# Changing an antibody Fv against ArdR

The target is the antirestriction protein ArdR from the Pseudomonas syringae group: MQQLIEALRSTAAKWRAGNLEYREGVVLIWQGAVYGWKDSLRDPSDENPGVYAVNETDHIFIAEGGDECNGAKCWVAAVLDNK

The starting Fv, numbered sequentially along each chain: VH: QVQLQESGPGLVKPSETLSLTCTVSGGSISSSFQYFGWIRQPPGKGLEWIGSIFNFGRIQYNPSLKSRVTISVDTSKNQFSLKMNSMTAADTAVYYCARDHDKPRRTKELRPNGWFEYWGQGTLVTVSS VL: QSALTQPPSVSGAPGQRVAISCTGSSANSRAFTNVHWYQQLPRTAPKLLIYGNDKRPSGVPDRFSGSQSGTSASLVITGLQPEDEADYFCQSGDIRSLTVVFGTGTKVTVL

Co-folded model of the target and the binder:
Amino acid sequence: MQQLIEALRSTAAKWRAGNLEYREGVVLIWQGAVYGWKDSLRDPSDENPGVYAVNETDHIFIAEGGDECNGAKCWVAAVLDNK
Amino acid sequence: QVQLQESGPGLVKPSETLSLTCTVSGGSISSSFQYFGWIRQPPGKGLEWIGSIFNFGRIQYNPSLKSRVTISVDTSKNQFSLKMNSMTAADTAVYYCARDHDKPRRTKELRPNGWFEYWGQGTLVTVSS
Amino acid sequence: QSALTQPPSVSGAPGQRVAISCTGSSANSRAFTNVHWYQQLPRTAPKLLIYGNDKRPSGVPDRFSGSQSGTSASLVITGLQPEDEADYFCQSGDIRSLTVVFGTGTKVTVL
């Protein structure tokens, strides 16, 4: 879990460093690679279940529920415990 | 104006490897907003997608061709390339490179568009002894 | 992998209306939500005609229109002109997987 979180944050930060005008919103990651960006954490049905989203403050969300035909049902925080 | 041009041999012997290059002008291949593809068309037949790359570093291949196809990028030359192993007569076709639609800088989302607005002229590749 | 099904040909007289269907296989029926259309004149590269089901790029006449419902899409040409004689291909793709599938193609003949 922690190593995955660090990899996702690093991957998103690398993308944002090359795309400075996109400082807000979420970076979309599938199977370890950035495939897109959205201005906010919205519309989970646009994404496959299992897509990660990394916001501007390095919080991580995963698209959950649904299926490949209909897309995901919701965004869920990948780390629910903020200890 | 974005322009694409295919280059490579017009004749390939059976079992050999095809190597094609697409040169992009009027825009950078390393832009994070763009999706590039290879499509082929056998004479008198329809279009077949071979594979694509988008500048986030993701490559996708047609599953029926995946075992013998490689797509690569040379950003210093503003080019992307197709390599296809084990060519047969069935691979005789016009080969096109193509790019998706331009995206506005300030948008609510970025992702590959998945349709091709800019096409090269195509290059005929004949597989013959 | 599976091509989208189109009729092999359609025909019409100048000024008439023709429609071209594009139908997904049962494997693609639930993901058939974004369809694009290309016109290919003889010995030329394909040209984007319709994208995102019903949107026309700049320079495409409004006599070309597209629609989508369920597992089927349609390209309609009204006011058919002799220069519309060409091959037409639909295309779908999954924006999540970035895969591309072309239709089998339809030859439009102007009588």

All structures and effects on binding described here were computed, not measured.

## Round 1: heavy-chain F33→S, light-chain R96→G

Heavy-chain F33, in CDR-H1, had no steady target contact. Light-chain R96, in CDR-L3, lay against ArdR E47 and N48 and hydrogen-bonded to N48. The pair was predicted to be deleterious. The variant could not be placed reliably on the target, perhaps because glycine removed an anchoring side chain.

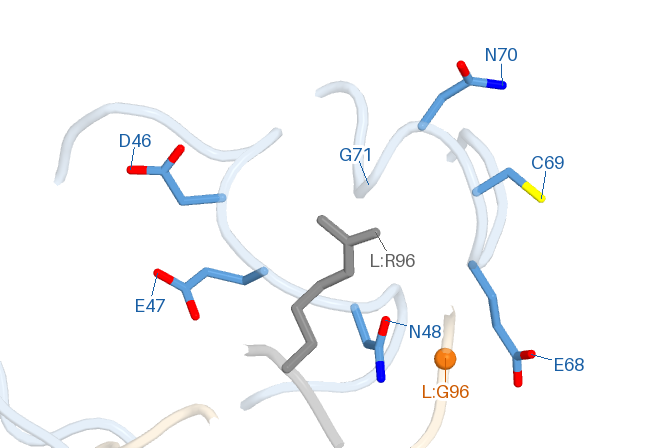
Light-chain R96→G overlaid on the earlier pose near ArdR E47 and N48, with the old side chain gray, the new residue orange and the target blue. These views use one predicted model apiece and draw its polar contacts as dashes; a bond that most other predictions lack is treated as absent in the text.

## Round 2: light-chain I95→R

I95, in CDR-L3, made no lasting contact with ArdR. With arginine there, the modelled interaction got stronger, and this variant became the reference. R95 made no lasting contact either, so the contacts leave the gain unexplained.

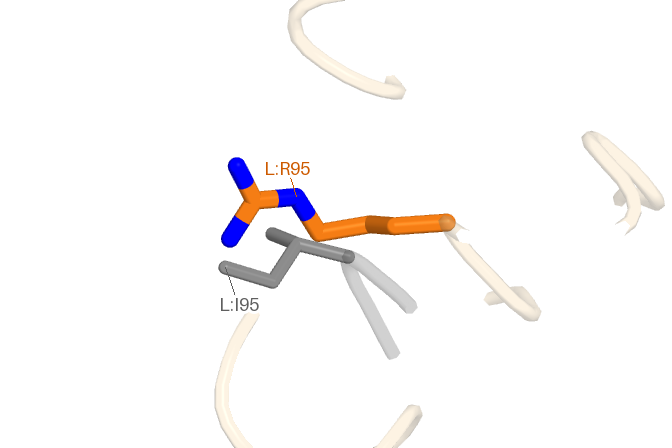
Light-chain I95→R, with no target residue close enough to draw.

## Round 3: heavy-chain S32→G and R58→L

S32, in CDR-H1, hydrogen-bonded to ArdR N19, while R58, in CDR-H2, rested on A33. The changes were predicted to be beneficial, and both were kept.

G32 only grazed target G18 and N19, and L58 still rested on A33. Light-chain R96 gained a backbone hydrogen bond to target N48 and packing against G71, while heavy-chain F33 lost a contact with W15. Leucine may suit the nonpolar A33 better than a charged residue, though neither change was tested alone.

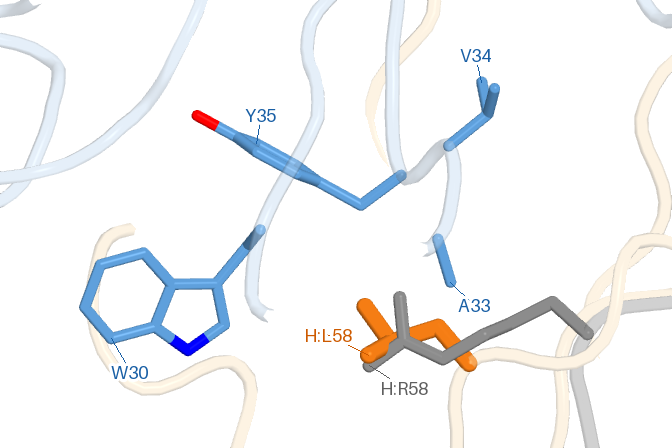
Heavy-chain R58→L beside ArdR W30, A33, V34 and Y35.

## Round 4: heavy-chain L58→E, light-chain R96→P

Heavy-chain L58 contacted ArdR A33. Light-chain R96 hydrogen-bonded to the backbone of target S45, E68 and C69 and packed against D46, E47, N48 and G71. The modelled interaction became much weaker.

E58 stayed on A33, but P96 lay against target W30 and Y35 instead. Proline cannot donate hydrogen bonds, so losing the arginine's network probably mattered, and a charge beside A33 may have added to the cost.

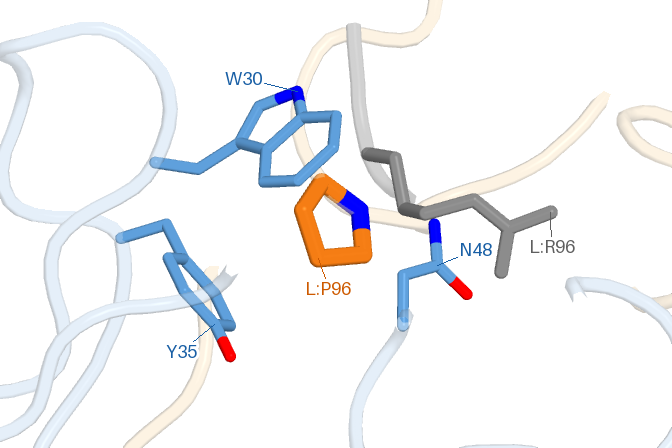
Light-chain R96→P near ArdR W30, Y35 and N48, with the old binder overlaid on the new pose.

## Round 5: heavy-chain E109→W

E109, in CDR-H3, packed against ArdR K38 and sat near the like-charged D46. Tryptophan was predicted to be strongly deleterious. It kept the K38 contact and removed the charge pairing with D46, so the contacts do not explain the loss. Its large double ring may fit poorly here.

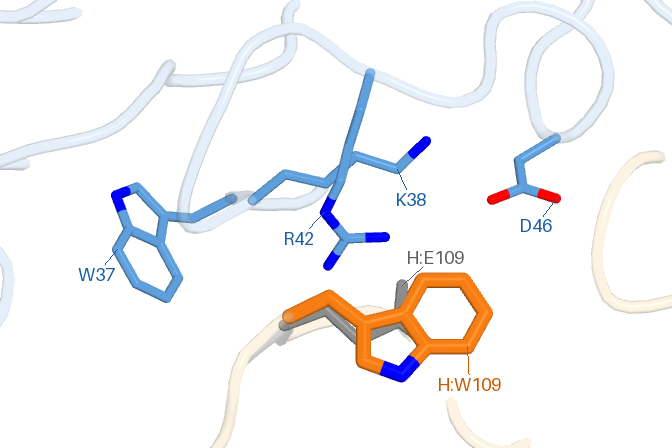
Heavy-chain E109→W among ArdR W37, K38, R42 and D46.

## Round 6: heavy-chain F33→N and L110→E

F33 lay against ArdR Y35 and G36. L110, in CDR-H3, nestled among target W15, Y22 and W37, sharing a backbone hydrogen bond with W37. This pair left the modelled interaction far weaker.

N33 merely brushed Y22. E110 kept the backbone bond and hydrogen-bonded to Y22, but no longer reached W15, which heavy-chain F56 also lost. New hydrogen bonds elsewhere did not compensate, suggesting that this aromatic surface prefers nonpolar partners.

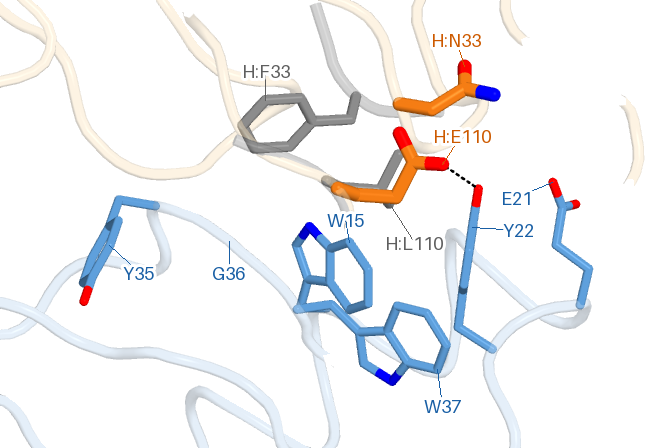
Heavy-chain L110→E and F33→N near ArdR W15, Y22, Y35 and W37.

## Round 7: heavy-chain E109→Q and L110→H, light-chain S97→T and L98→V

Heavy-chain E109 touched ArdR K38, and L110 touched W15, Y22 and W37. In CDR-L3, S97 grazed target N48 and L98 lay on Y35. The set was predicted to be highly deleterious.

Q109 and T97 kept similar contacts. H110, like glutamate before it, gained a hydrogen bond to Y22 and lost W15, while the shorter V98 lost Y35. Reduced packing on these aromatic residues is a plausible cause.

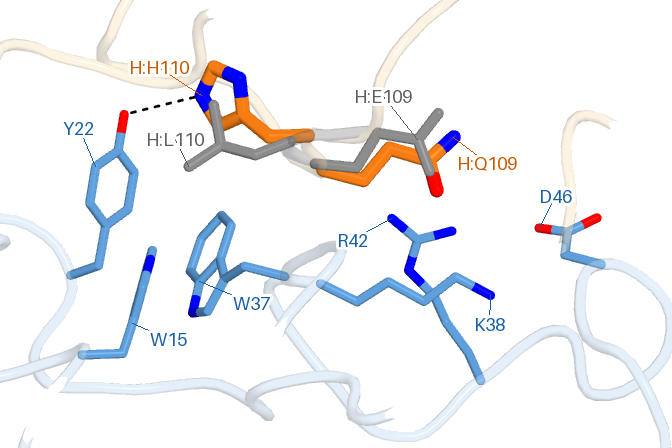
Heavy-chain L110→H and E109→Q near ArdR W15, Y22, W37 and K38.

## Round 8: heavy-chain F33→M, F56→Y, L58→K and P112→R

F33 contacted ArdR Y35 and G36, and F56, in CDR-H2, contacted W15. L58 lay on target A33, and P112, in CDR-H3, on Y35. The modelled interaction weakened sharply.

M33 packed against W15 and Y35, Y56 moved to target K14, K58 hardly reached A33, and R112 formed a backbone hydrogen bond with Y35. Light-chain R96 lost its bonds to target S45, N48 and C69, so a shift in pose may have disturbed that distant anchor.

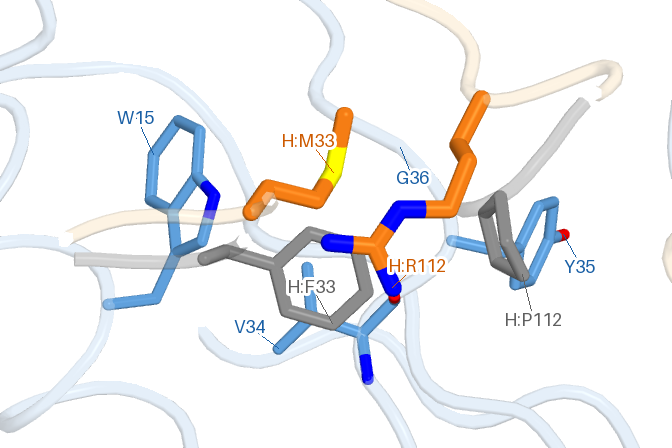
Heavy-chain F33→M and P112→R near ArdR W15, Y35 and G36, with the old binder overlaid on the new pose.

## Round 9: heavy-chain T107→K

T107, in CDR-H3, rested against ArdR Y22. Lysine was predicted to be neutral, and the reference stood. K107 only skimmed target W37 and D39, which suggests that this side chain contributes little.

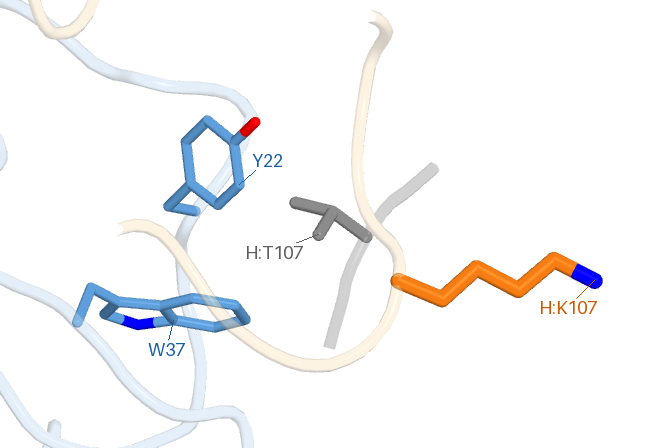
Heavy-chain T107→K near ArdR Y22 and W37.

## Round 10: heavy-chain F33→L, F56→T, R105→N and K108→G

F33 packed against ArdR Y35 and G36, and F56 against W15. In CDR-H3, R105 grazed target Y22, while K108 lay on D39 and hydrogen-bonded through its backbone to D39 and R42. Together, the changes strengthened the modelled interaction and gave a new reference.

L33 settled on target V34 and Y35, and T56 packed against V34 and hydrogen-bonded to its backbone. N105 had no steady contact, and G108 kept the backbone bonds without a side chain. Heavy-chain G32 gained a backbone bond to target W15, and L58 moved from A33 to W30. Smaller residues may have let the loops sit closer to the target strand, but no single change can be credited.

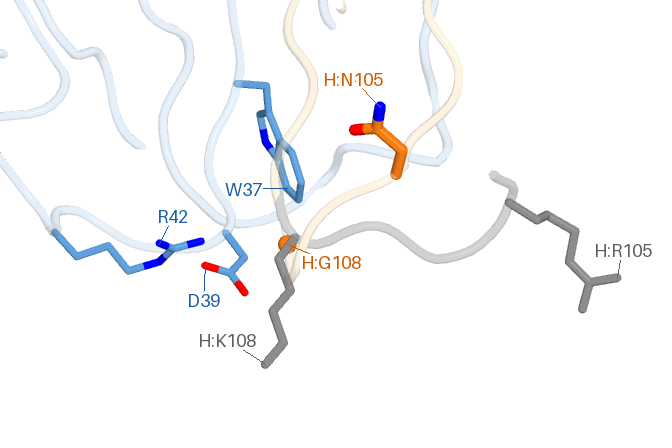
Heavy-chain K108→G and R105→N near ArdR W37, D39 and R42.

## Round 11: heavy-chain Q60→N, R106→D, T107→E and W115→N

Q60 in CDR-H2, and R106 and W115 in CDR-H3, had no steady target contacts, while T107 brushed ArdR R42. The modelled interaction was essentially unchanged, and the set was not kept.

E107 made a backbone hydrogen bond to R42, and light-chain R30 bonded to the backbone of target E68. The other changed residues remained out of contact, which may explain the tolerance.

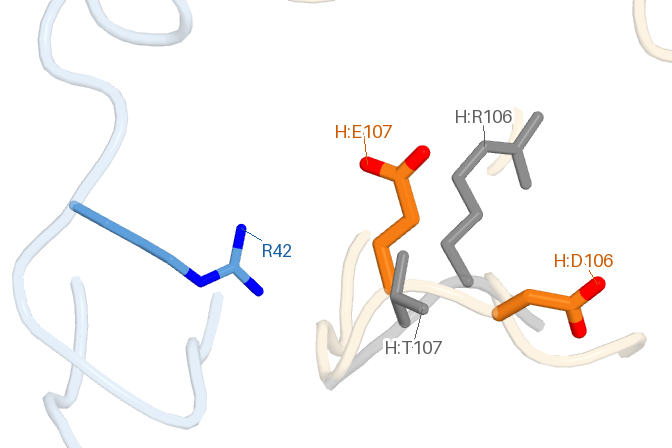
Heavy-chain T107→E and R106→D near ArdR R42.

## Round 12: heavy-chain W115→D, light-chain L98→F

Neither heavy-chain W115 nor light-chain L98 touched ArdR steadily in the current reference. The pair was predicted to be beneficial and was carried forward.

F98 packed against target Y35, D115 stayed out of contact, and light-chain R96 lost its packing on target N70. The larger aromatic side chain may reach Y35 more reliably, although an indirect effect of D115 cannot be excluded.

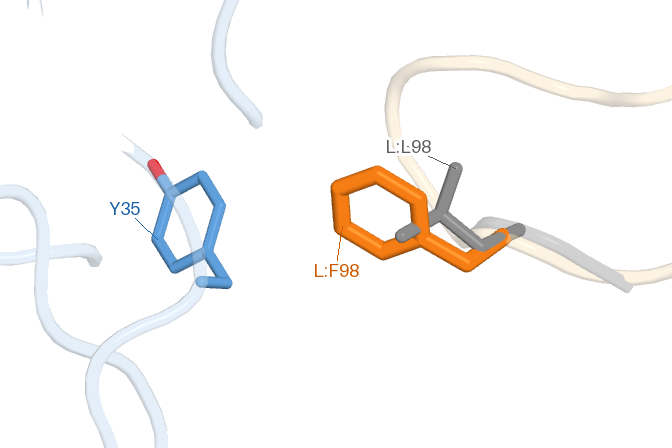
Light-chain L98→F beside ArdR Y35.

## Round 13: heavy-chain T107→K, light-chain S97→T

Heavy-chain T107 lightly touched ArdR W37, and light-chain S97 lightly touched N48. These changes were predicted to be neutral, so the reference stayed. K107 grazed target R42 and T97 lay against E68, apparently peripheral contacts of little consequence.

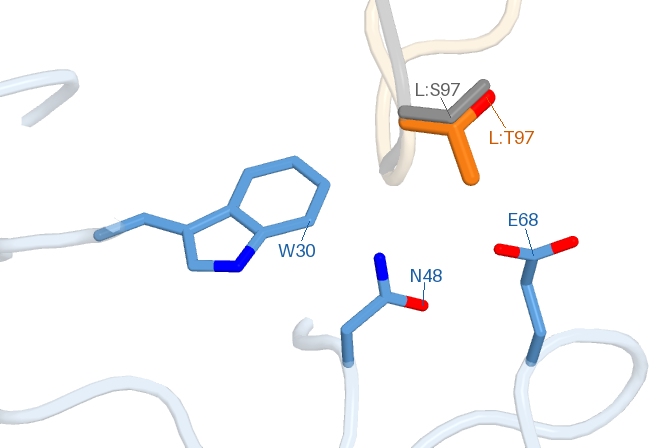
Light-chain S97→T near ArdR W30, N48 and E68.

## Round 14: heavy-chain L110→F, R111→S and P112→R, light-chain S97→R

Heavy-chain L110 packed among ArdR W15, Y22 and W37, and its neighbor R111 formed a salt bridge with E47 while lying near the like-charged K38. Heavy-chain P112 skimmed target Y35, and light-chain S97 skimmed N48. The modelled interaction got weaker.

F110 preserved leucine's contacts, S111 only grazed Y35, and R112 had no steady contact. R97 formed a salt bridge with target E68. Losing the E47 bridge may have outweighed that gain, though the changes were not separated.

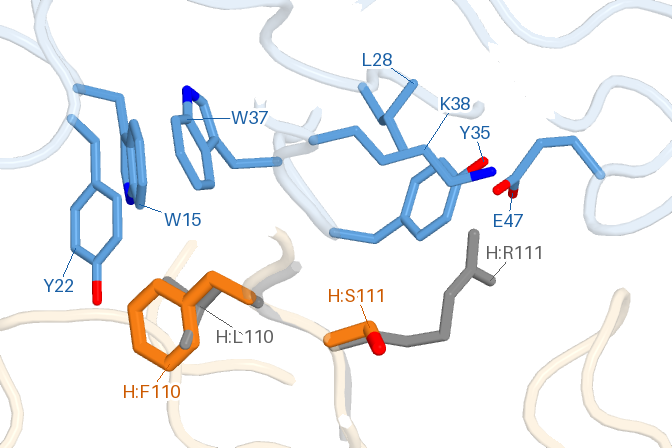
Heavy-chain L110→F and R111→S near ArdR W15, Y22, W37 and E47.

## Round 15: heavy-chain G108→T and E109→Y

G108 hydrogen-bonded through its backbone to ArdR D39 and R42, and E109 sat near the like-charged D46. The predicted effect was neutral, and neither change was adopted.

T108 kept the backbone bonds and packed against D39. Y109 lay against target K38 and D46 and hydrogen-bonded to E47. Unlike tryptophan in an earlier background, this aromatic residue was tolerated, perhaps helped by its hydroxyl or by T108.

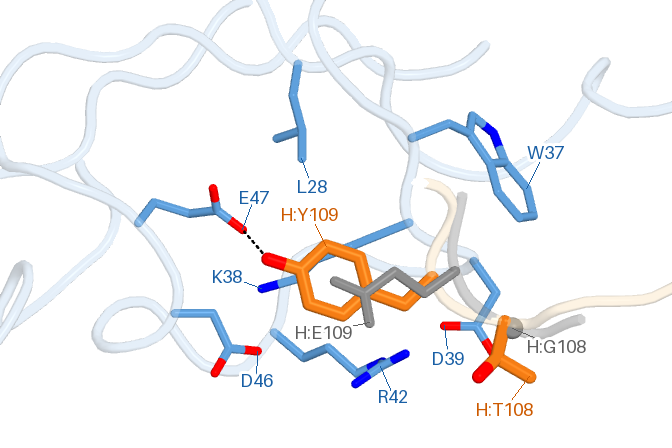
Heavy-chain G108→T and E109→Y near ArdR K38, D39, R42, D46 and E47.

## The resulting design

The best design came from round 12, with a confidently modelled interface and a predicted interaction far stronger than at the start. It carried heavy-chain S32→G, F33→L, F56→T, R58→L, R105→N, K108→G and W115→D, plus light-chain I95→R and L98→F.

Its sequence: VH: QVQLQESGPGLVKPSETLSLTCTVSGGSISSGLQYFGWIRQPPGKGLEWIGSIFNTGLIQYNPSLKSRVTISVDTSKNQFSLKMNSMTAADTAVYYCARDHDKPNRTGELRPNGDFEYWGQGTLVTVSS VL: QSALTQPPSVSGAPGQRVAISCTGSSANSRAFTNVHWYQQLPRTAPKLLIYGNDKRPSGVPDRFSGSQSGTSASLVITGLQPEDEADYFCQSGDRRSFTVVFGTGTKVTVL

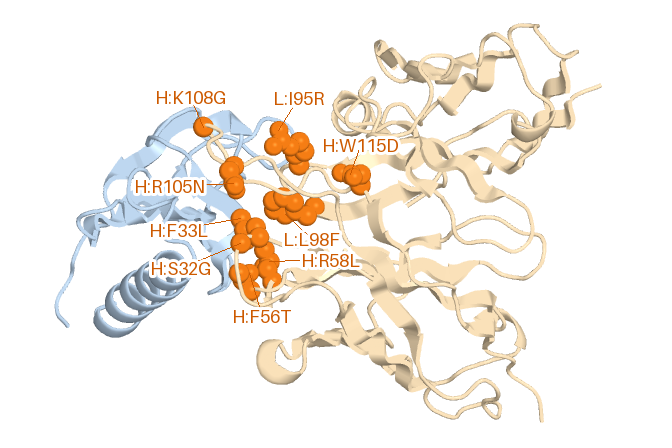
The final complex, with ArdR pale blue, the Fv pale orange and side chains that differ from the start shown as orange spheres.

## What ArdR wants from a binder

The predictions favored nonpolar packing on the target's aromatic surfaces: heavy-chain L110 against W15, Y22 and W37, with heavy-chain L33, F54 and L58 and light-chain F98 around Y35. Small heavy-chain residues supplied hydrogen bonds, from G32 to target W15 and N19, T56 to V34, and G108 to D39 and R42. The bonds at position 108 used the backbone and survived every side chain tried.

They also favored keeping arginine at light-chain 96, bonded to the backbone of target S45, E68 and C69, and at heavy-chain 111, paired with E47. Light-chain R95 was predicted to help without steady contact, while heavy-chain 107 tolerated either charge.

The predictions argued against tryptophan at heavy-chain 109. Less certainly, because these changes came in groups, they disfavored replacing either anchoring arginine, placing polar residues at heavy-chain 33 or 110, and placing charges at heavy-chain 58.